# Fitting a minibinder to a bacterial DUF86 domain-containing protein

This site on a bacterial DUF86 domain-containing protein poses a mixed chemical problem: its largely helical surface sets hydrophobic side chains among both positive and negative charges. Our 87-residue minibinder has to cover the former while accommodating the latter. Nothing is measured in a laboratory; both the structures and the effects of the edits are computed predictions.

Target sequence: MRDYKLYLSDILESAKKILDYTKNITYDEFMLDSKTIDAVVRNLEIIGEAANKIPEKITALYPEIPWRSMIGMRNLLVHEYFGVSIKIIWETIKRDIPDLIKKIENINL

Starting binder: GPVPIKSEAHRRRVVKDLREHISPAEYAADKAREAKERGAKESYEEYLKLVRKYLKWFKDQAKRYPALREEFLKAYRDHDKTLKEIL

A model of the two together, with the target as the first chain:
Amino acid sequence: MRDYKLYLSDILESAKKILDYTKNITYDEFMLDSKTIDAVVRNLEIIGEAANKIPEKITALYPEIPWRSMIGMRNLLVHEYFGVSIKIIWETIKRDIPDLIKKIENINL
Amino acid sequence: GPVPIKSEAHRRRVVKDLREHISPAEYAADKAREAKERGAKESYEEYLKLVRKYLKWFKDQAKRYPALREEFLKAYRDHDKTLKEIL
């Protein structure tokens, strides 16, 4: 079992990249910016992949962190058959990512 | 049409695929519930669409793999119950 703190650091780093990439842009601008959308989606996938590698005995110590949501979102994104709307991705950026960052920073890495 | 399970390895792959569809279905249902509670109607409808797509997928897989029908139908029933709770 490797140091799970490296995976938490990866999650935090990718979450901060998402906010940085979407800083000072509107939803209408985001919808038309395929490069930024692709970068956000890739970082959401990295977040879920890293979360999936953290053992249950560790995730049980931090129930306030939305482990299932991170993994579920990644799995949704890789199932291209269903499609994820740009609106859902934007909501994730504006609501879920800032909350995730706050929660990970509270566990004092 | 129906696809027979040809080996234990084949069975494991289909079961793994089922499990990988359960977590995003649960995610979509959780997000729909949250959106409803906060009055975010457009987001609620988008997440409901995803829940319905996963329900259809579970039902279709139950028809495709009769040897695993009960496993897929259980996932269908669980998420159909959840959908009815959040409508």

The binder presents two helices to the target. Each round edits the current lead, initially the starting design, and is compared with it.

## Round 1: p.Glu26Arg + p.Arg38Tyr + p.Glu42Lys

The modelled interaction gets weaker. On the first helix, Arg26 replaces a salt bridge to target Arg68 with like charges, and Tyr38 hydrogen-bonds to target Arg95 but loses the bridge to Glu91. On the second, Lys42 cannot pair with target Lys87. Lost charge complementarity is the likely cost.

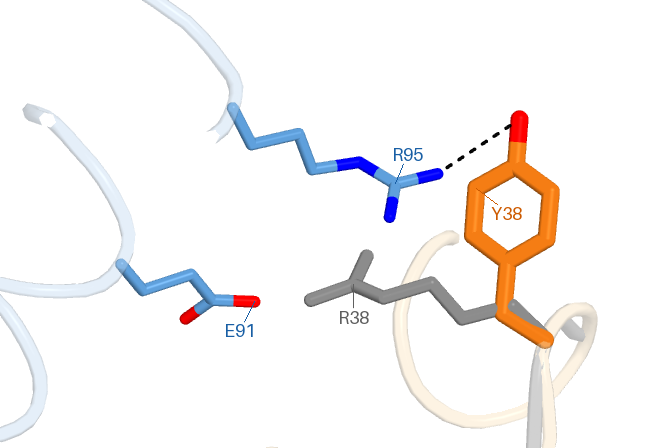
The p.Arg38Tyr edit near target Glu91 and Arg95, with the old side chain gray, the new one orange and target residues blue. Here and below, any dashes link polar atoms that lie close in one sampled model; the text follows the consensus of the predictions, so the two can differ.

## Round 2: p.Ala28Val + p.Asp30Asn

This pair is computed to be favorable and becomes the current lead. On the first helix, Val28 reaches target Leu76, where alanine made no lasting contact, while Asn30 gives up a salt bridge to target Arg68. The added hydrophobic packing may outweigh that loss, though neither edit is tested alone.

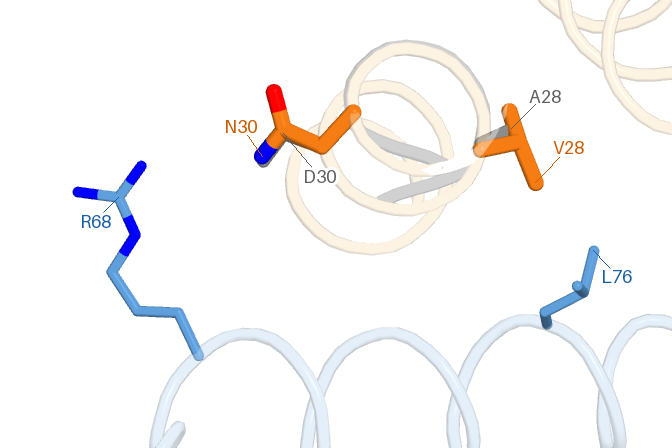
The p.Ala28Val + p.Asp30Asn edits with target Arg68 and Leu76.

## Round 3: p.Glu42Leu + p.Glu46Ile + p.Tyr54Arg

We expect a much weaker binder. These second-helix edits remove the side chains that paired with target Lys87, hydrogen-bonded to Ser85 and covered Leu76 and Phe82. No reliable binding arrangement emerges, so the new contacts cannot be read.

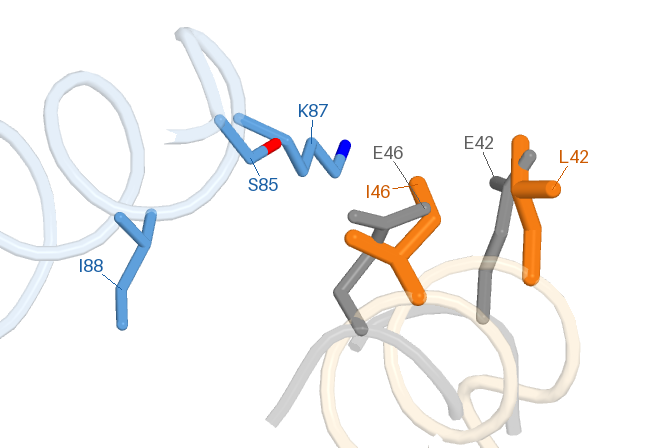
The p.Glu46Ile and p.Glu42Leu edits with target Ser85, Lys87 and Ile88.

## Round 4: p.Lys31Leu + p.Glu42Ser

Here the modelled interaction weakens sharply. Leu31, on the first helix, trades a salt bridge with target Asp96 for packing against Ile88, and Ser42 only grazes target Lys87. The hydrophobic gain apparently cannot repay the lost ion pairs.

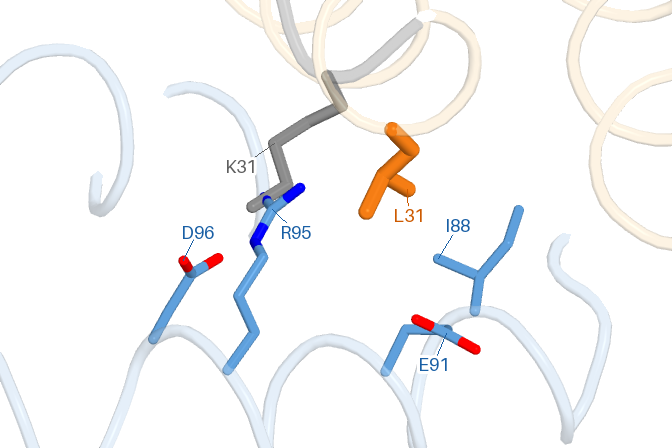
The p.Lys31Leu edit with target Ile88 and Asp96.

## Round 5: p.Glu20His + p.His21Ser + p.Ser43Glu

These edits are computed to be strongly unfavorable. Position 20 remains peripheral, but Ser21 abandons histidine's packing against target His79 and Phe82. On the second helix, Glu43 pairs with target Arg95 yet puts an acid beside Glu91, which serine had hydrogen-bonded. Binder Arg38 and Tyr47 also lose their bonds to that glutamate, suggesting a disrupted polar network.

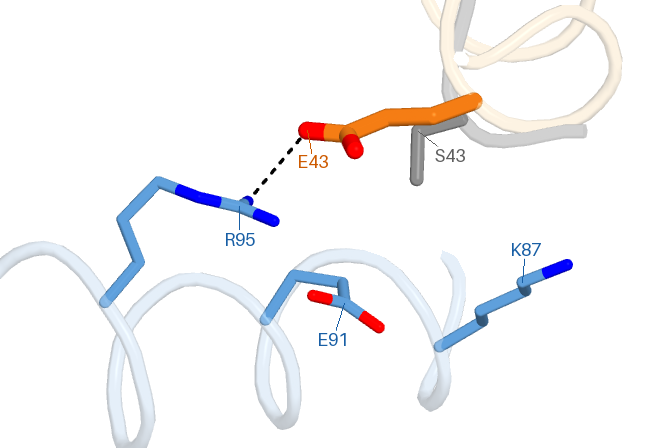
The p.Ser43Glu edit near target Glu91 and Arg95.

## Round 6: p.Tyr27Gly + p.Glu42Asp + p.Tyr54Met

A weaker binder is expected. The first helix's Tyr27 ring lay across target Ser69, Gly72, Met73 and Leu76, and glycine probably leaves that surface uncovered. The shorter Asp42 hardly reaches target Lys87, while Met54 keeps tyrosine's packing partners.

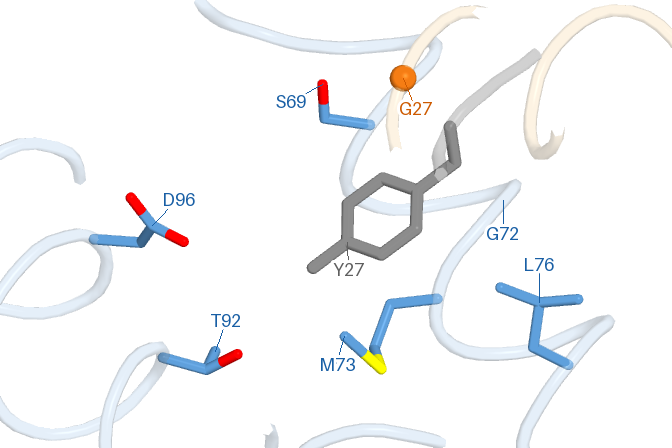
The p.Tyr27Gly edit with target Ser69, Gly72, Met73 and Leu76.

## Round 7: p.Tyr27Val + p.Glu42Trp

The modelled interaction loses strength. Val27 touches target Ser69 and Gly72 but falls short of Met73 and Leu76, as though too small for the patch. Trp42 rests against target Lys87 without supplying a countercharge.

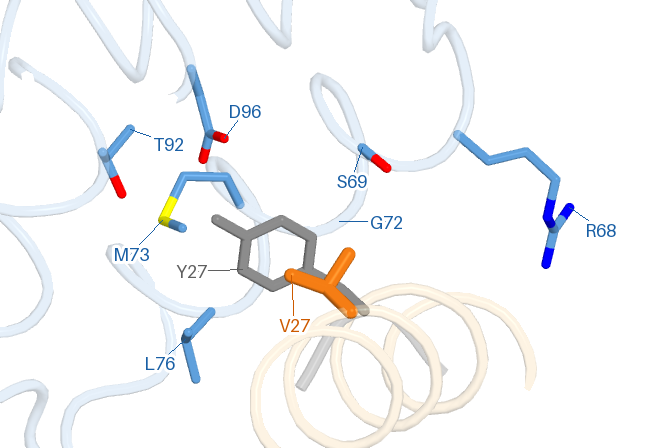
The p.Tyr27Val edit with target Ser69, Gly72, Met73 and Leu76.

## Round 8: p.Ser23Thr + p.Tyr27Phe + p.Tyr54Phe

The modelled interaction is essentially unchanged, and the current lead stays. Both phenylalanines preserve the tyrosines' packing, suggesting that the rings matter more than the hydroxyls. Thr23 exchanges a hydrogen bond to target Asn75 for contact with Ile71 and Gly72.

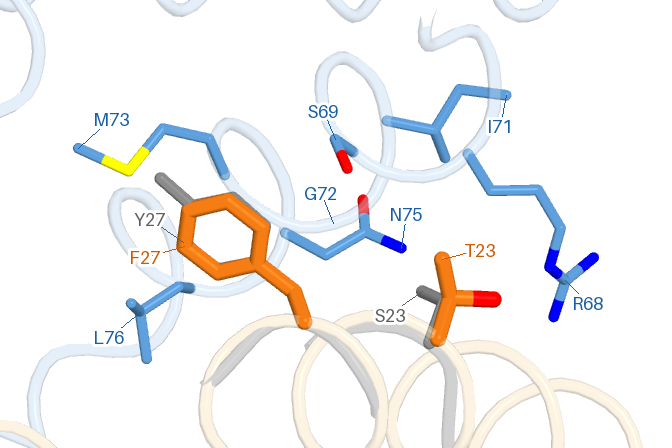
The p.Tyr27Phe and p.Ser23Thr edits with target Ile71, Gly72, Asn75 and Leu76.

## Round 9: p.Lys31Arg + p.Glu42Tyr + p.Tyr54Leu

This combination is computed to be unfavorable. Arg31 keeps the bridge to target Asp96 but approaches the positive Arg95. Tyr42 retains packing on target Lys87 without the ion pair, and Leu54 holds target Phe82 but loses Leu76. Any of these could contribute.

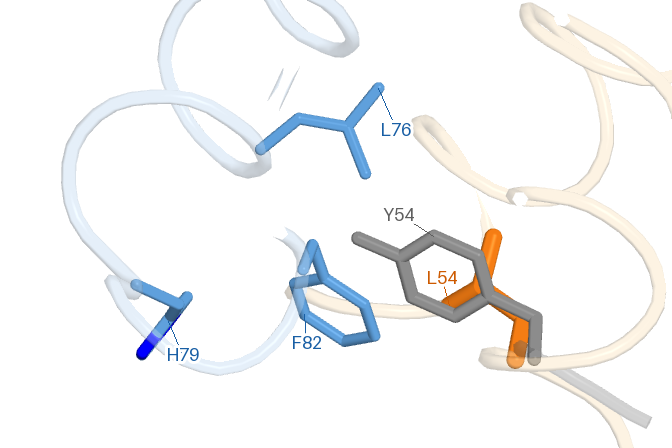
The p.Tyr54Leu edit with target Leu76 and Phe82.

## Round 10: p.Ser23His + p.Pro24Lys + p.Tyr27Leu

The result is expected to be a far weaker binder. The original first-helix residues fitted against target Gly72, Asn75 and Leu76. Bulkier groups at 23 and 24 may crowd that surface as the ring at 27 disappears, but the complex is too uncertain to tell.

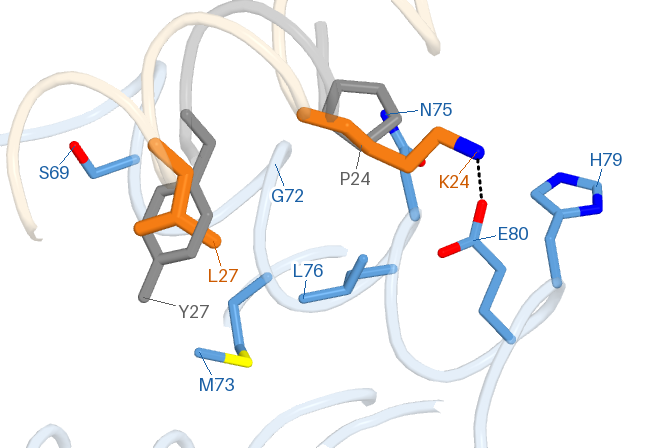
The p.Tyr27Leu and p.Pro24Lys edits with target Gly72, Asn75 and Leu76.

## Round 11: p.Glu20Asp + p.Leu50Arg + p.Tyr54Leu

The modelled interaction gets much weaker. Asp20 gains a backbone hydrogen bond to target Asn75. Arg50, on the second helix, swaps packing on target Phe82 and Ile88 for hydrogen bonds to the Phe82 and Gly83 backbone. Binder Leu54 and Val28 both lose target Leu76, so the polar gains seem a poor exchange for hydrophobic cover.

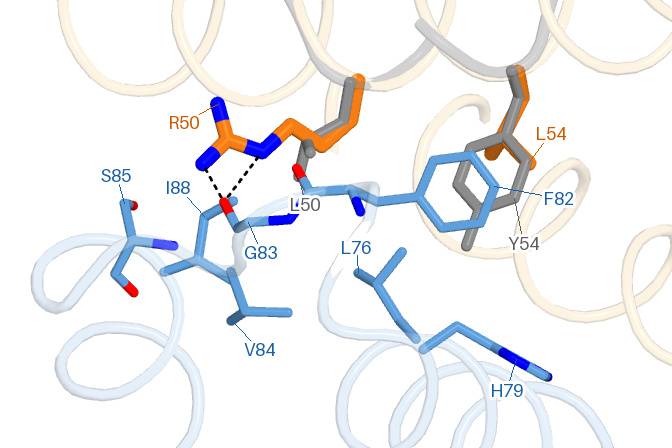
The p.Leu50Arg and p.Tyr54Leu edits with target Leu76, Phe82, Gly83 and Ile88.

## Round 12: p.Lys31Glu + p.Tyr54Phe

The pair is computed to be highly unfavorable. Glu31 hydrogen-bonds to target Ser69 instead of pairing with Asp96, and binder Glu26 loses its bridge to target Arg68. Phe54 packs as before and was tolerated in round 8, making the charge reversal the likelier cause.

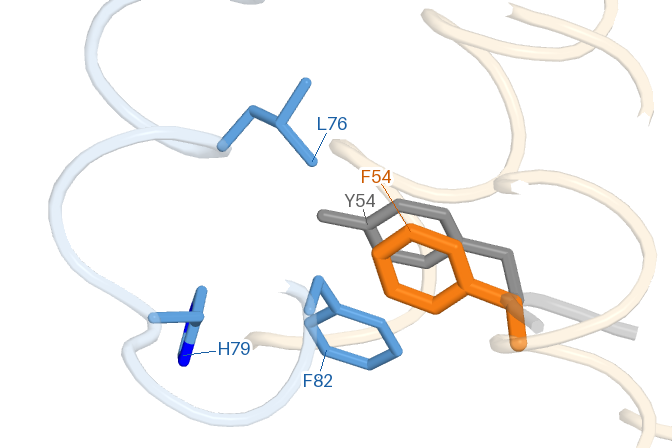
The p.Tyr54Phe edit with target Leu76, His79 and Phe82.

## Round 13: p.Pro24Gly + p.Glu46Arg + p.Leu87Gln

This design is expected to be a much stronger binder and becomes the current lead. Gly24 sheds most of proline's packing. On the second helix, Arg46 loses glutamate's hydrogen bond to target Ser85 but lies along target Lys87 and Ile88. The binder's position 87, in a loop, makes no lasting contact before or after.

Binder Glu20 now pairs with target Arg74, and binder Leu50 regains target Leu76. The helices may seat better, but the contacts do not single out an edit.

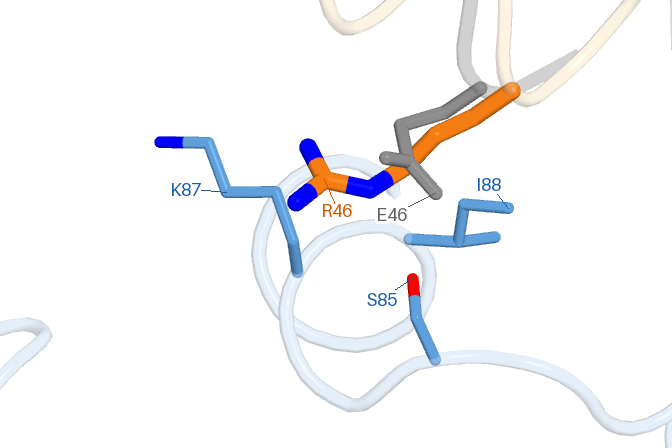
The p.Glu46Arg edit with target Ser85, Lys87 and Ile88.

## Round 14: p.Gly24Gln + p.Glu26Trp + p.Tyr54Trp

The modelled interaction becomes far weaker. Larger side chains replace the glycine beside target Gly72, the acid paired with Arg68 and the tyrosine against Asn75, Leu76 and Phe82. Crowding is plausible, but there is no dependable docked structure to confirm it.

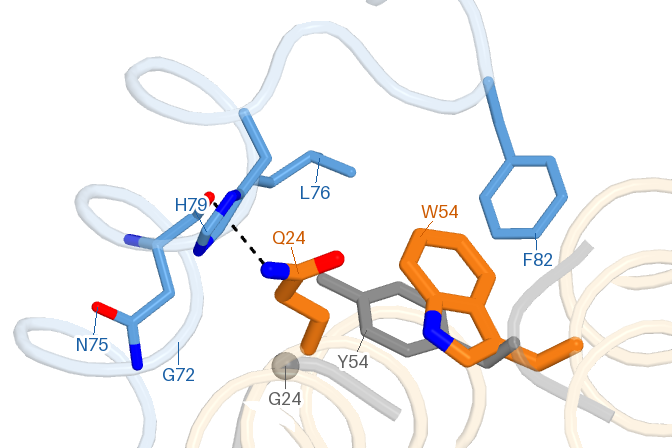
The p.Tyr54Trp and p.Gly24Gln edits with target Gly72, Asn75, Leu76 and Phe82.

## Round 15: p.Glu26Arg + p.Lys31Arg

These two are computed to be strongly unfavorable. Arg31 keeps target Asp96 and adds a bridge to Glu91, while Arg26 turns the ion pair with target Arg68 into a meeting of like charges. That repulsion, also seen in round 1, is the clearer suspect.

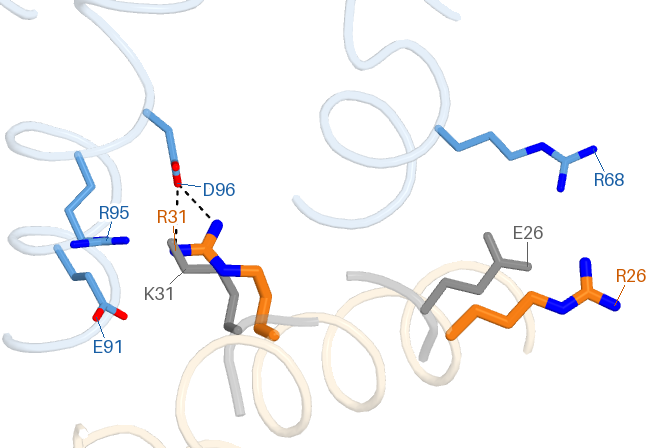
The p.Lys31Arg + p.Glu26Arg edits with target Arg68, Glu91 and Asp96.

## Round 16: p.Ser43Ile + p.Tyr47Thr

We expect a weaker binder. Both original second-helix side chains hydrogen-bonded to target Glu91. Ile43 merely packs against it and Lys87, and Thr47 keeps only the contact with target Ile88. The carboxylate probably misses its donors.

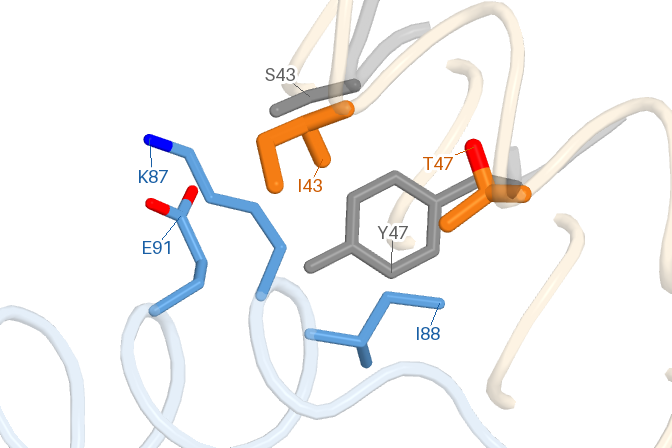
The p.Ser43Ile + p.Tyr47Thr edits with target Lys87, Ile88 and Glu91.

## Round 17: p.Tyr47His + p.Leu50Lys

The modelled interaction weakens greatly. His47 still touches target Ile88 but loses the hydrogen bond to Glu91. Lys50 keeps leucine's packing and bonds to the target backbone at Phe82 and Gly83, yet brings charge into a hydrophobic patch, a likely penalty. Binder Glu20 and Arg38 also lose their salt bridges, although Arg46 gains one.

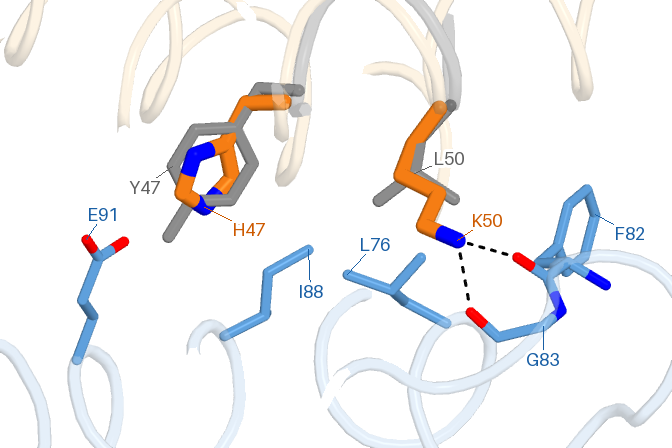
The p.Leu50Lys and p.Tyr47His edits with target Leu76, Phe82, Ile88 and Glu91.

## The final design

The best design comes from round 13 and carries p.Pro24Gly + p.Ala28Val + p.Asp30Asn + p.Glu46Arg + p.Leu87Gln. It is expected to be a much stronger binder than the start, with a confidently predicted interface.

Final binder: GPVPIKSEAHRRRVVKDLREHISGAEYVANKAREAKERGAKESYERYLKLVRKYLKWFKDQAKRYPALREEFLKAYRDHDKTLKEIQ

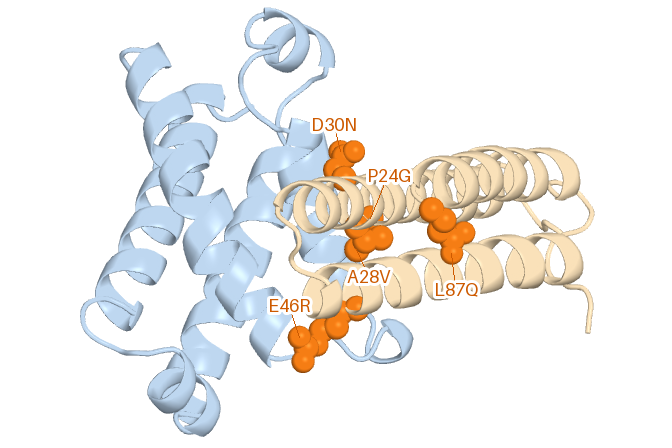
The final complex, with the target pale blue, the binder pale orange and side chains that differ from the start as orange spheres.

## What this target wants

The predictions favor a hydrophobic center over target Leu76, Phe82 and Ile88. On the binder, that means tyrosine or phenylalanine at 27 and 54, leucine at 50 and probably valine at 28, with His21 against target His79 and Phe82.

Around it, they favor matched polar partners: binder Glu26 for target Arg68, Lys31 for Asp96, and Arg38, Ser43 and Tyr47 for Glu91. Binder Gly24 and Arg46 are favored as part of a combination. Binder Glu42 is worth keeping, since every set replacing it fares worse, although its bridge to target Lys87 is not among the final contacts.

Since edits always come in groups, these assignments are inferences. The predictions argue against shrinking the ring at binder position 27, adding bulk at 24, putting charge at 50, reversing the charges at 26 or 31, and stripping target Glu91 of its hydrogen bonds.